Engineer: The target is the putative MIP18 family protein yitW from Acidimicrobiia: MALTNDPIEAIYNALRQVYDPELGLDIVSMGLIYRLEAEGDRVKIDMTLTTPGCPVSETLPEMARLAAANALGPDGECRIDFQIVWDPPWCPDLIEPESLAALGL

The starting nanobody, numbered sequentially along its chain, is: EVQLVESGGGVVQPGRSLRLSCAASGFTFSDYGMHWVRQAPGKGLEWIGNIDDSGGTRYNPSLKSLVTISRDDSTNTLYLQMNSLRAEDTAIYYCARNFLNHHIMAYWGKGTLVTVSS

Co-folded model of the target and the binder:
Amino acid sequence: MALTNDPIEAIYNALRQVYDPELGLDIVSMGLIYRLEAEGDRVKIDMTLTTPGCPVSETLPEMARLAAANALGPDGECRIDFQIVWDPPWCPDLIEPESLAALGL
Amino acid sequence: EVQLVESGGGVVQPGRSLRLSCAASGFTFSDYGMHWVRQAPGKGLEWIGNIDDSGGTRYNPSLKSLVTISRDDSTNTLYLQMNSLRAEDTAIYYCARNFLNHHIMAYWGKGTLVTVSS
């Protein structure tokens, strides 16, 4: 089974089900995912956070990592390279415009 | 099918300028935002900036005055203009395309090496 076209989409869809508990938006809509790159049979995932050192910053990345791994099946944890990055710093302009409107600001 | 090929790298003296190109194929170039990212030896990736499908640009604050990103949709080419190069600008420079309309870098070129050396 070749890793030719589905793993990025599978992970993208899974990450859309991971919600930030403060805003109630999924982490993709919040602009927290900076990289989804297939490289051989692995996928590189870079995620950022809105506030360094915040208590939610300890659990949300693990939820995202597990969701992404699970999207790839039983061996998924061996097939992802997940990391938290801080460059560039997140800003509200990265929030999906339709989601911004739903929040009223 | 998506292909991105960077060119224009090489050895350049400090204080000089250099323009990098990224040739795009396999997709409708004008529909997508594009990024430049670099990686210095032994360092992590550093985002340089992006240009959206309407030509709006954003830059890493640490590089803002040193770089300019532009695009030519008629030739499917993305550009990075770098000025006043310093030794710390030595890196592999990559272009990348958005996944859908999100600020997610999903398709990457192989990179072009820039060495700033006196």

Analyst: The structures and binding effects here are model predictions, so experiments might show something different.

Engineer: The first mutant is p.Leu100Gly, in the binder's CDR3 loop, where leucine rests against the target's Tyr12. Does it undermine what the starting design does well?

Analyst: Yes, it undermines predicted binding, and no reliable bound arrangement emerges. Glycine removes a nonpolar side chain and loosens the backbone, either of which could be responsible. The starting design remains the current lead.

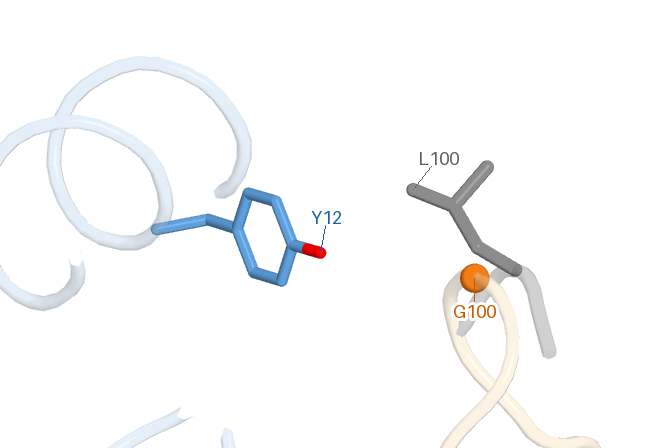
Close-up of p.Leu100Gly and target Tyr12, with the old side chain gray, the new residue orange and the target blue. Throughout, dashed lines are the polar contacts of just the one model drawn; the text counts only contacts that most of the models share.

Engineer: In CDR3, Met105 forms backbone-to-backbone hydrogen bonds with target strand residues Tyr34 and Leu36. True or false: with p.Met105Gly, the nanobody no longer binds as well as the current lead.

Analyst: True, it is predicted to bind far less well, and its placement becomes uncertain. Glycine can still make backbone hydrogen bonds, but its flexibility probably makes the strand-like shape harder to hold.

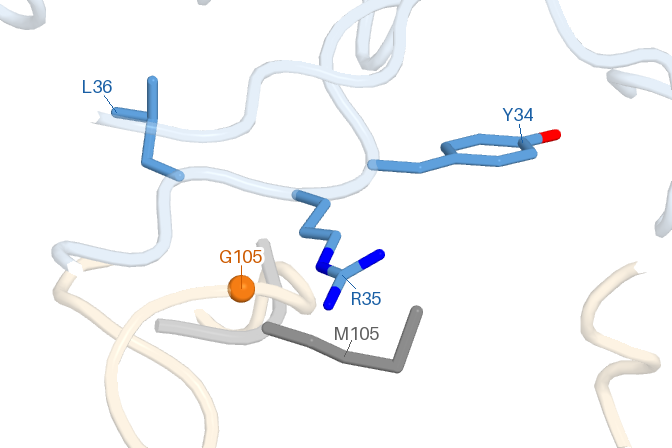
The p.Met105Gly mutant laid onto the earlier design's pose, beside target Tyr34, Arg35 and Leu36.

Engineer: Arg58, in CDR2, only grazes the target's Cys91, Asp93 and Leu94. Does the p.Arg58Glu mutant bind more tightly than the current lead?

Analyst: No, far less tightly in the predictions, with no dependable complex. Such light contacts hardly explain that, though reversing the charge may turn attraction to target Asp93 into repulsion.

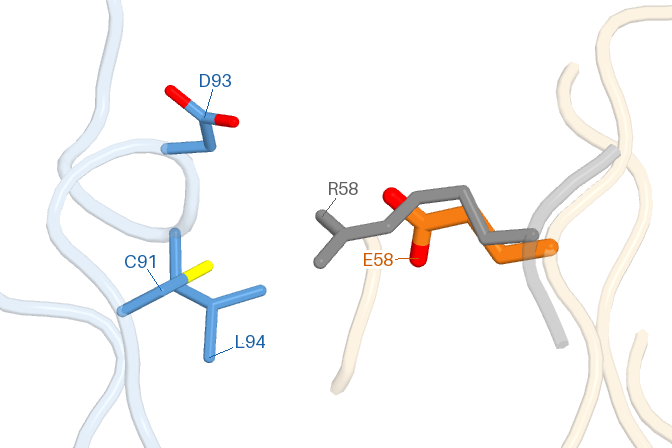
The p.Arg58Glu site with target Cys91, Asp93 and Leu94.

Engineer: In CDR3, His102 hydrogen-bonds to target Tyr12 and lies against it and Val28, while binder Ala106 just brushes target Ile8, Leu36 and Glu37. Explain what p.His102Ser/p.Ala106Ser does to binding.

Analyst: It enhances predicted binding, and this mutant becomes the current lead. Ser102 has no lasting contact, but Ser106 hydrogen-bonds to the backbone of target Leu36. The binder's Phe99 also gains contact with target Glu9, and its Ile104 with target Tyr12. The added bond may extend the strand pairing, but the mutations come together, so neither can take sole credit.

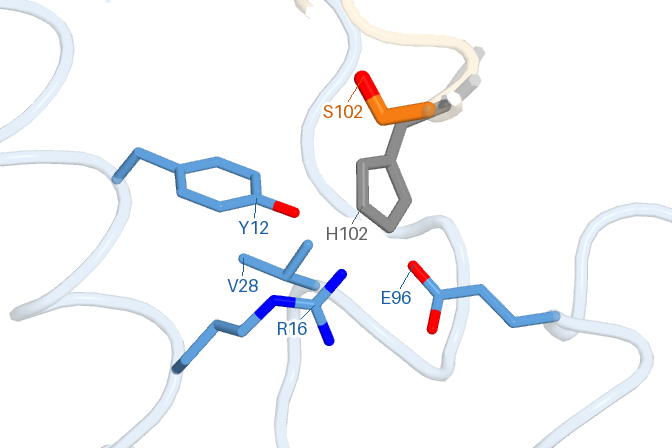
The p.His102Ser mutation with target Tyr12, Arg16, Val28 and Glu96.

Engineer: Next, p.Ser106Val replaces the serine bonded to the backbone of target Leu36. Does it strengthen or weaken the complex?

Analyst: It weakens the modelled complex. Valine touches target Ile8 and Leu36 but has no hydroxyl to make the hydrogen bond. That suggests the bond is worth more here than extra nonpolar contact, and Ser106 stays.

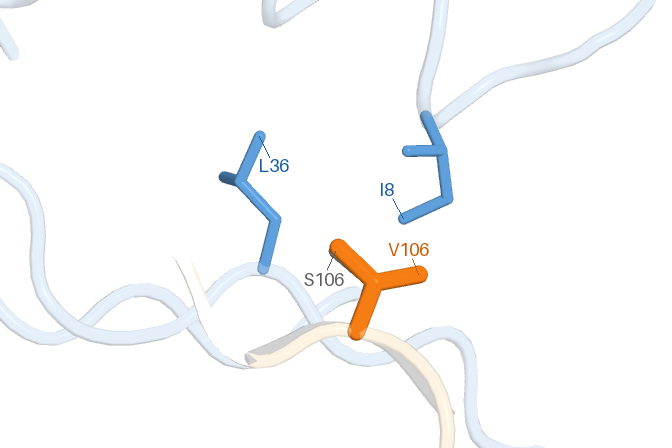
Close-up of p.Ser106Val beside target Ile8 and Leu36.

Engineer: Phe99, in CDR3, lies against Ile8, Glu9 and Tyr12 on a target helix. After p.Phe99Gln, does the binder attach better than before?

Analyst: No, it is expected to attach far less well, and it cannot be placed with confidence. A flexible polar amide is probably a poor substitute for a broad ring covering the helix.

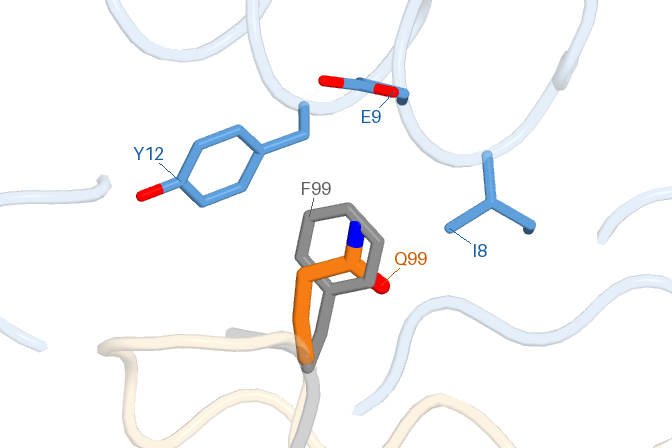
The p.Phe99Gln site with target Ile8, Glu9 and Tyr12.

Engineer: Binder Leu100 still leans on target Tyr12. Does p.Leu100Phe undermine what the current lead does well?

Analyst: Yes, it severely undermines computed binding, leaving no trustworthy pose. Phenylalanine is also hydrophobic, so the likely trouble is shape: a larger, flat ring may not fit where leucine does.

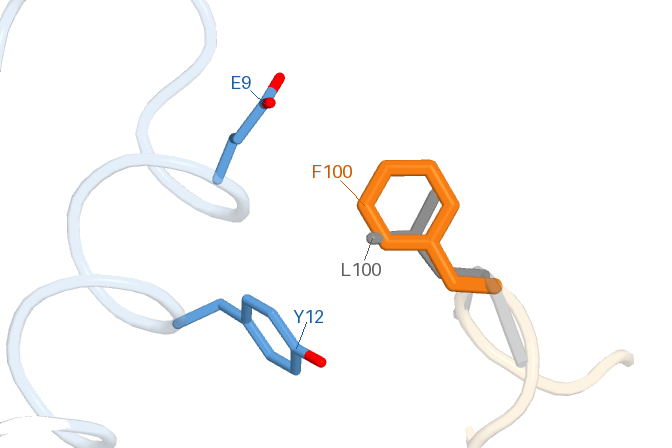
Close-up of p.Leu100Phe with target Glu9 and Tyr12.

Engineer: Binder Ser102 has no consistent partner on the target. True or false: with p.Ser102Thr, the nanobody no longer binds as well as the current lead.

Analyst: False; it is predicted to bind better now, and this becomes the current lead. Thr102 settles against target Tyr12. Its extra methyl group plausibly supplies contact with the ring while keeping the side chain compact.

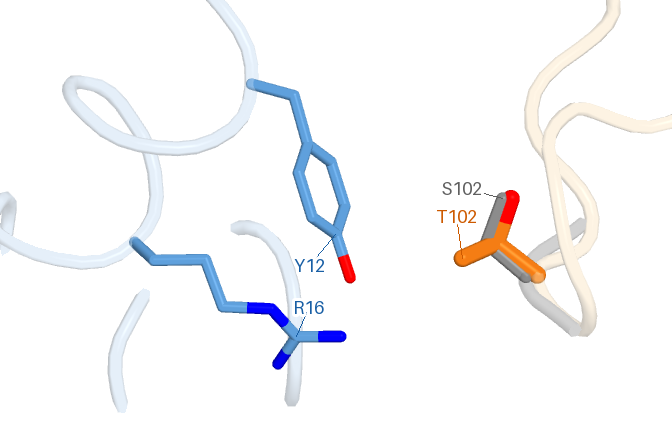
The p.Ser102Thr mutation beside target Tyr12 and Arg16.

Engineer: In CDR3, Ile104 nestles among target Tyr12, Ile33, Arg35 and Leu36, and binder Ser106 bonds to that leucine's backbone. Does the p.Ile104Phe/p.Ser106Tyr mutant bind more tightly than the current lead?

Analyst: No, its predicted binding is far weaker, with no credible docking. Two bulky rings may crowd the stretch that meets the target strand, although this pair alone cannot show which is to blame.

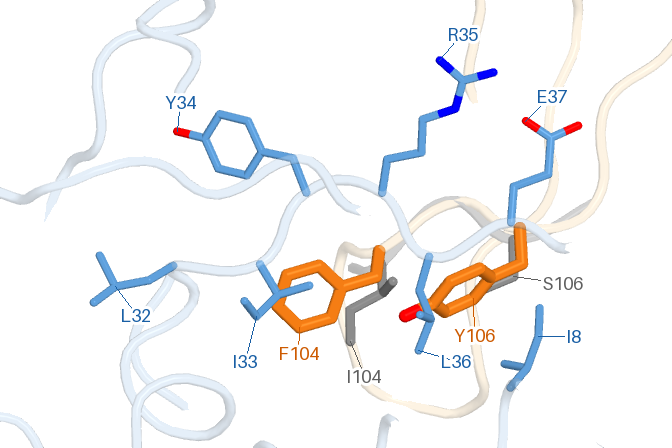
The p.Ile104Phe/p.Ser106Tyr mutant laid onto the earlier design's pose, with target Ile8 and Leu32 through Glu37.

Engineer: Explain what p.Ser106Tyr alone does to binding, replacing just the serine that bonds to target Leu36.

Analyst: It greatly impairs modelled binding, and the binder's position is again unresolved. Tyrosine has a hydroxyl, but presumably holds it too far out to reach the same backbone. This mutation is enough for a large loss, so the effect of phenylalanine at binder position 104 remains unknown.

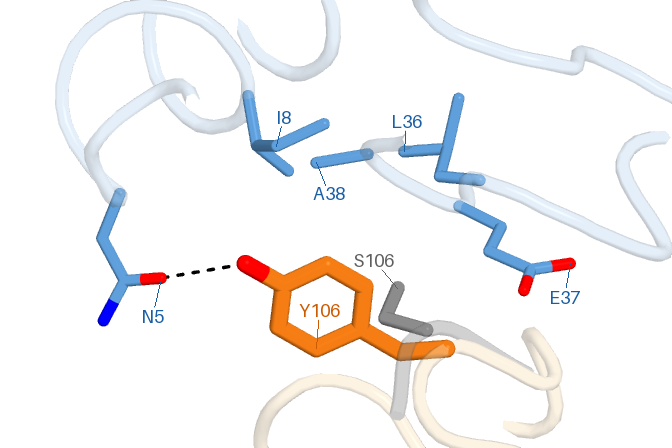
Close-up of p.Ser106Tyr with target Asn5, Ile8, Leu36, Glu37 and Ala38.

Engineer: In the current lead, Phe99 contacts target Ile8 and Tyr12. Does p.Phe99Ile strengthen or weaken the complex?

Analyst: It weakens the predicted complex considerably. Ile99 touches target Tyr12 and Leu36 but no longer Ile8, and binder Leu100 loses its contact with Tyr12. Hydrophobicity alone seems insufficient; the ring may also help position its neighbor in the loop.

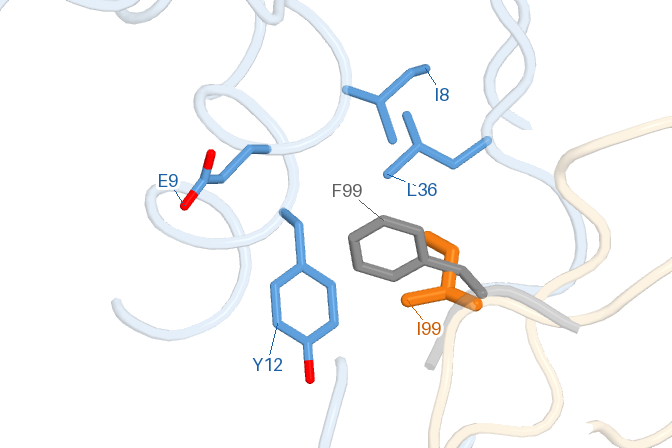
The p.Phe99Ile site with target Ile8, Glu9, Tyr12 and Leu36.

Engineer: Binder Phe99 covers target Ile8 and Tyr12, and binder Thr102 meets the same tyrosine. After p.Phe99Val/p.Thr102Glu, does the nanobody attach better?

Analyst: No, it is computed to attach far less well, without a convincing bound structure. Losing the ring is a plausible cause, given the isoleucine result. Glutamate also brings a charge to a packing site, but the two effects cannot be separated.

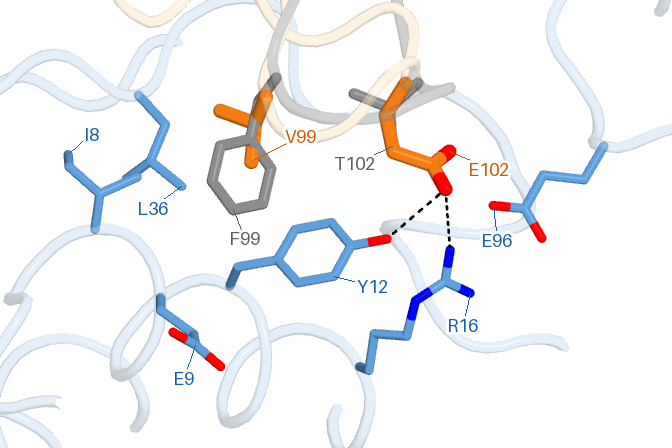
Close-up of p.Phe99Val/p.Thr102Glu with target Ile8, Glu9, Tyr12, Arg16, Leu36 and Glu96.

Engineer: Binder Ile104 sits between target Tyr12 on the helix and Ile33, Arg35 and Leu36. Does p.Ile104Leu undermine what the current lead does well?

Analyst: Yes, it sharply undermines predicted binding, and no clear pose remains. Leucine is the same size but branches one carbon farther from the backbone. The site may need isoleucine's exact shape, or its greater preference for an extended backbone.

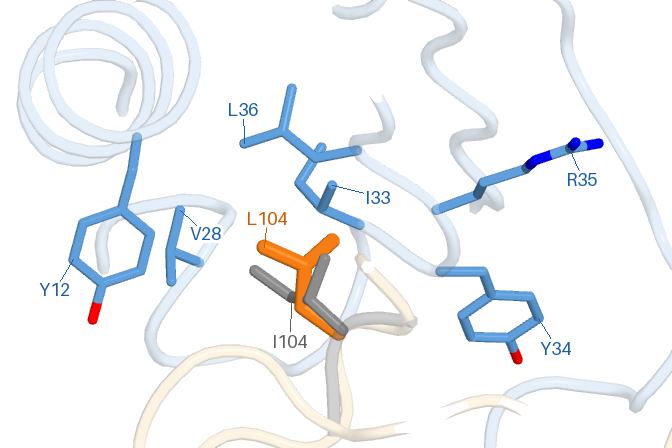
The p.Ile104Leu mutation among target Tyr12, Val28, Ile33, Tyr34, Arg35 and Leu36.

Engineer: Back to binder Phe99, against target Ile8 and Tyr12. True or false: with p.Phe99Tyr, the nanobody no longer binds as well as the current lead.

Analyst: False; it binds better in the predictions and becomes the current lead. Tyr99 keeps the ring and the same contacts with target Ile8 and Tyr12. No hydrogen bond to the target appears for its hydroxyl, so the contacts do not explain the gain.

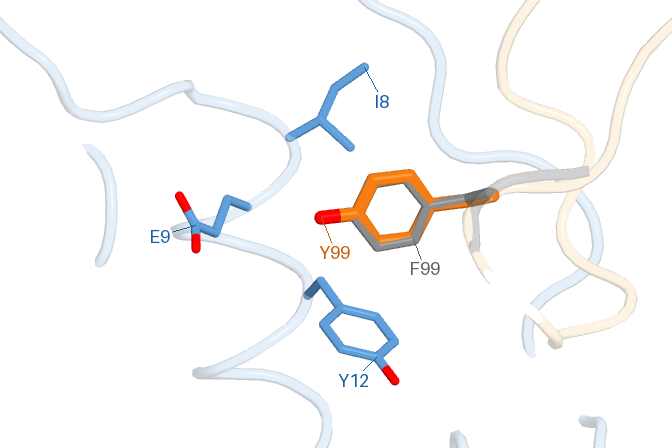
Close-up of p.Phe99Tyr with target Ile8, Glu9 and Tyr12.

Engineer: Binder Tyr99 now rests on target Ile8 and Tyr12, while His103 in CDR3 only skims target Tyr34 and Leu94. Does the p.Tyr99Arg/p.His103Trp mutant bind more tightly than the current lead?

Analyst: No, far less tightly as modelled, and its placement is unreliable. Arginine gives up the aromatic ring and tryptophan adds bulk to the loop. Either could disturb the fit.

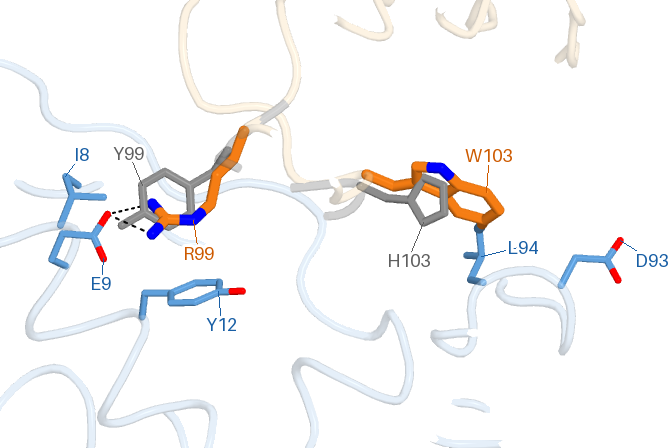
The p.Tyr99Arg/p.His103Trp sites with target Ile8, Glu9, Tyr12, Asp93 and Leu94.

Engineer: Explain what p.Tyr99Gln does to binding, as it replaces the ring lying over target Ile8 and Tyr12.

Analyst: It heavily impairs predicted binding, giving no well-defined complex. Glutamine can form hydrogen bonds, as tyrosine can, but polarity without the ring appears inadequate, just as when it replaces phenylalanine.

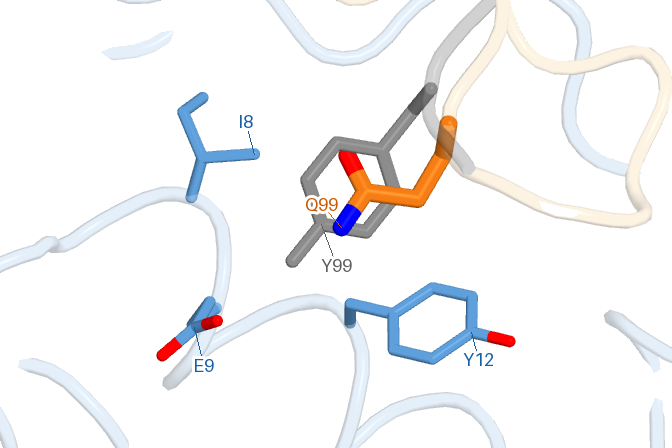
The p.Tyr99Gln mutation beside target Ile8, Glu9 and Tyr12.

Engineer: At that same contact with target Ile8 and Tyr12, does p.Tyr99Arg by itself strengthen or weaken the complex?

Analyst: It weakens the computed complex greatly, leaving the pose in doubt. Any attraction to nearby target Glu9 apparently cannot repay the lost packing. Since arginine alone causes a large loss, the earlier pair says little about tryptophan at binder position 103.

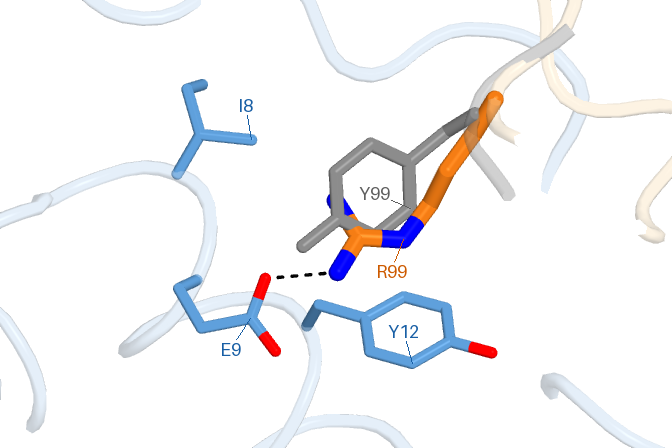
Close-up of p.Tyr99Arg with target Ile8, Glu9 and Tyr12.

Engineer: With p.Tyr99Lys, lysine takes the place of the ring on target Ile8 and Tyr12. Does the binder attach better than before?

Analyst: No, it is expected to attach far less well, and no secure placement results. Like arginine, a long charged chain probably cannot supply the flat, nonpolar face that suits this helix.

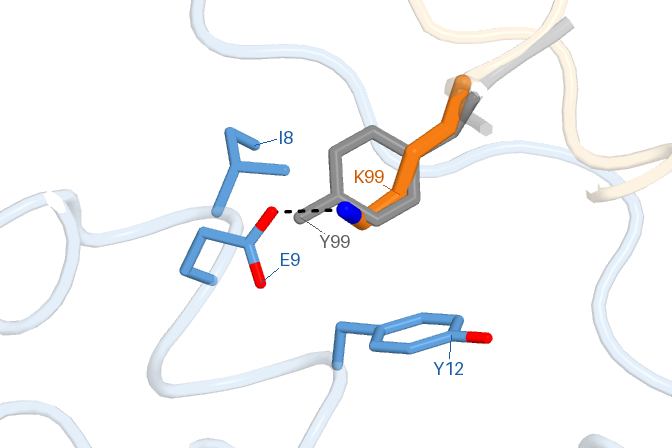
The p.Tyr99Lys site with target Ile8, Glu9 and Tyr12.

Engineer: Binder Leu100 and Thr102 both press against target Tyr12. Does p.Leu100Gly/p.Thr102Gly undermine what the current lead does well?

Analyst: Yes, it undermines predicted binding by a wide margin. Neither glycine keeps a stable target contact, and the binder's framework Trp47 loses its backbone hydrogen bond to target Asp87. Stripping both side chains likely uncovers Tyr12 and loosens the loop, perhaps shifting the whole nanobody.

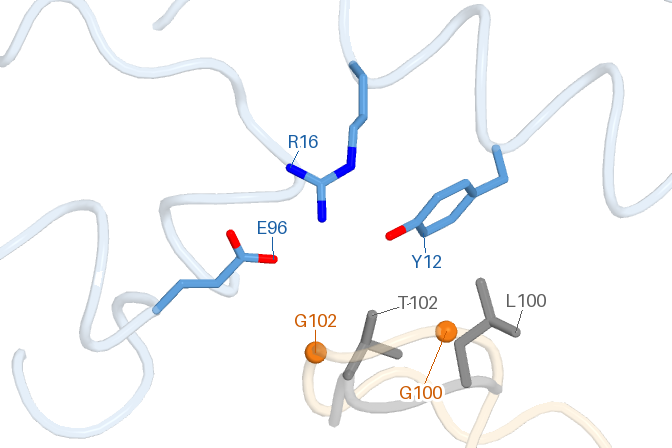
Close-up of p.Leu100Gly/p.Thr102Gly with target Tyr12, Arg16 and Glu96.

Engineer: Which design ranks best overall?

Analyst: The one carrying p.Phe99Tyr/p.His102Thr/p.Ala106Ser relative to the start. Its predicted binding is far better than the starting design's, with moderate confidence in the modelled interface.

Its sequence is: EVQLVESGGGVVQPGRSLRLSCAASGFTFSDYGMHWVRQAPGKGLEWIGNIDDSGGTRYNPSLKSLVTISRDDSTNTLYLQMNSLRAEDTAIYYCARNYLNTHIMSYWGKGTLVTVSS

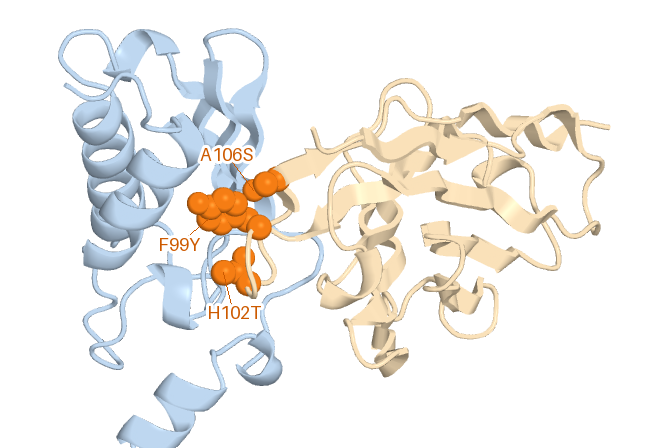
The whole final complex, with the target pale blue, the binder pale orange and the side chains that differ from the start as orange spheres.

Engineer: What does this target want from a binder?

Analyst: The predictions favor a CDR3 that grips a helix and a strand together. Against the target's helical Ile8 and Tyr12, they favor an aromatic ring at binder position 99, with tyrosine ahead of phenylalanine. Leucine at 100 and compact threonine at 102 add packing around Tyr12, and isoleucine at 104 bridges helix and strand.

Along the strand, they favor binder Met105, whose backbone pairs with target Tyr34 and Leu36, and a small hydroxyl side chain at 106 to reach Leu36's backbone. They also prefer arginine to glutamate at binder position 58. In the framework, Trp47 and Asn60 bond to target Asp87, and Trp108 lies against target Arg35 and Glu37, though no mutant tests those positions.

The predictions argue against aliphatic, amide or positively charged side chains at binder position 99, glycine at 100 or 105, phenylalanine at 100, and valine or tyrosine at 106. Even leucine for isoleucine at 104 is disfavored, which suggests that this surface selects for shape as well as hydrophobicity.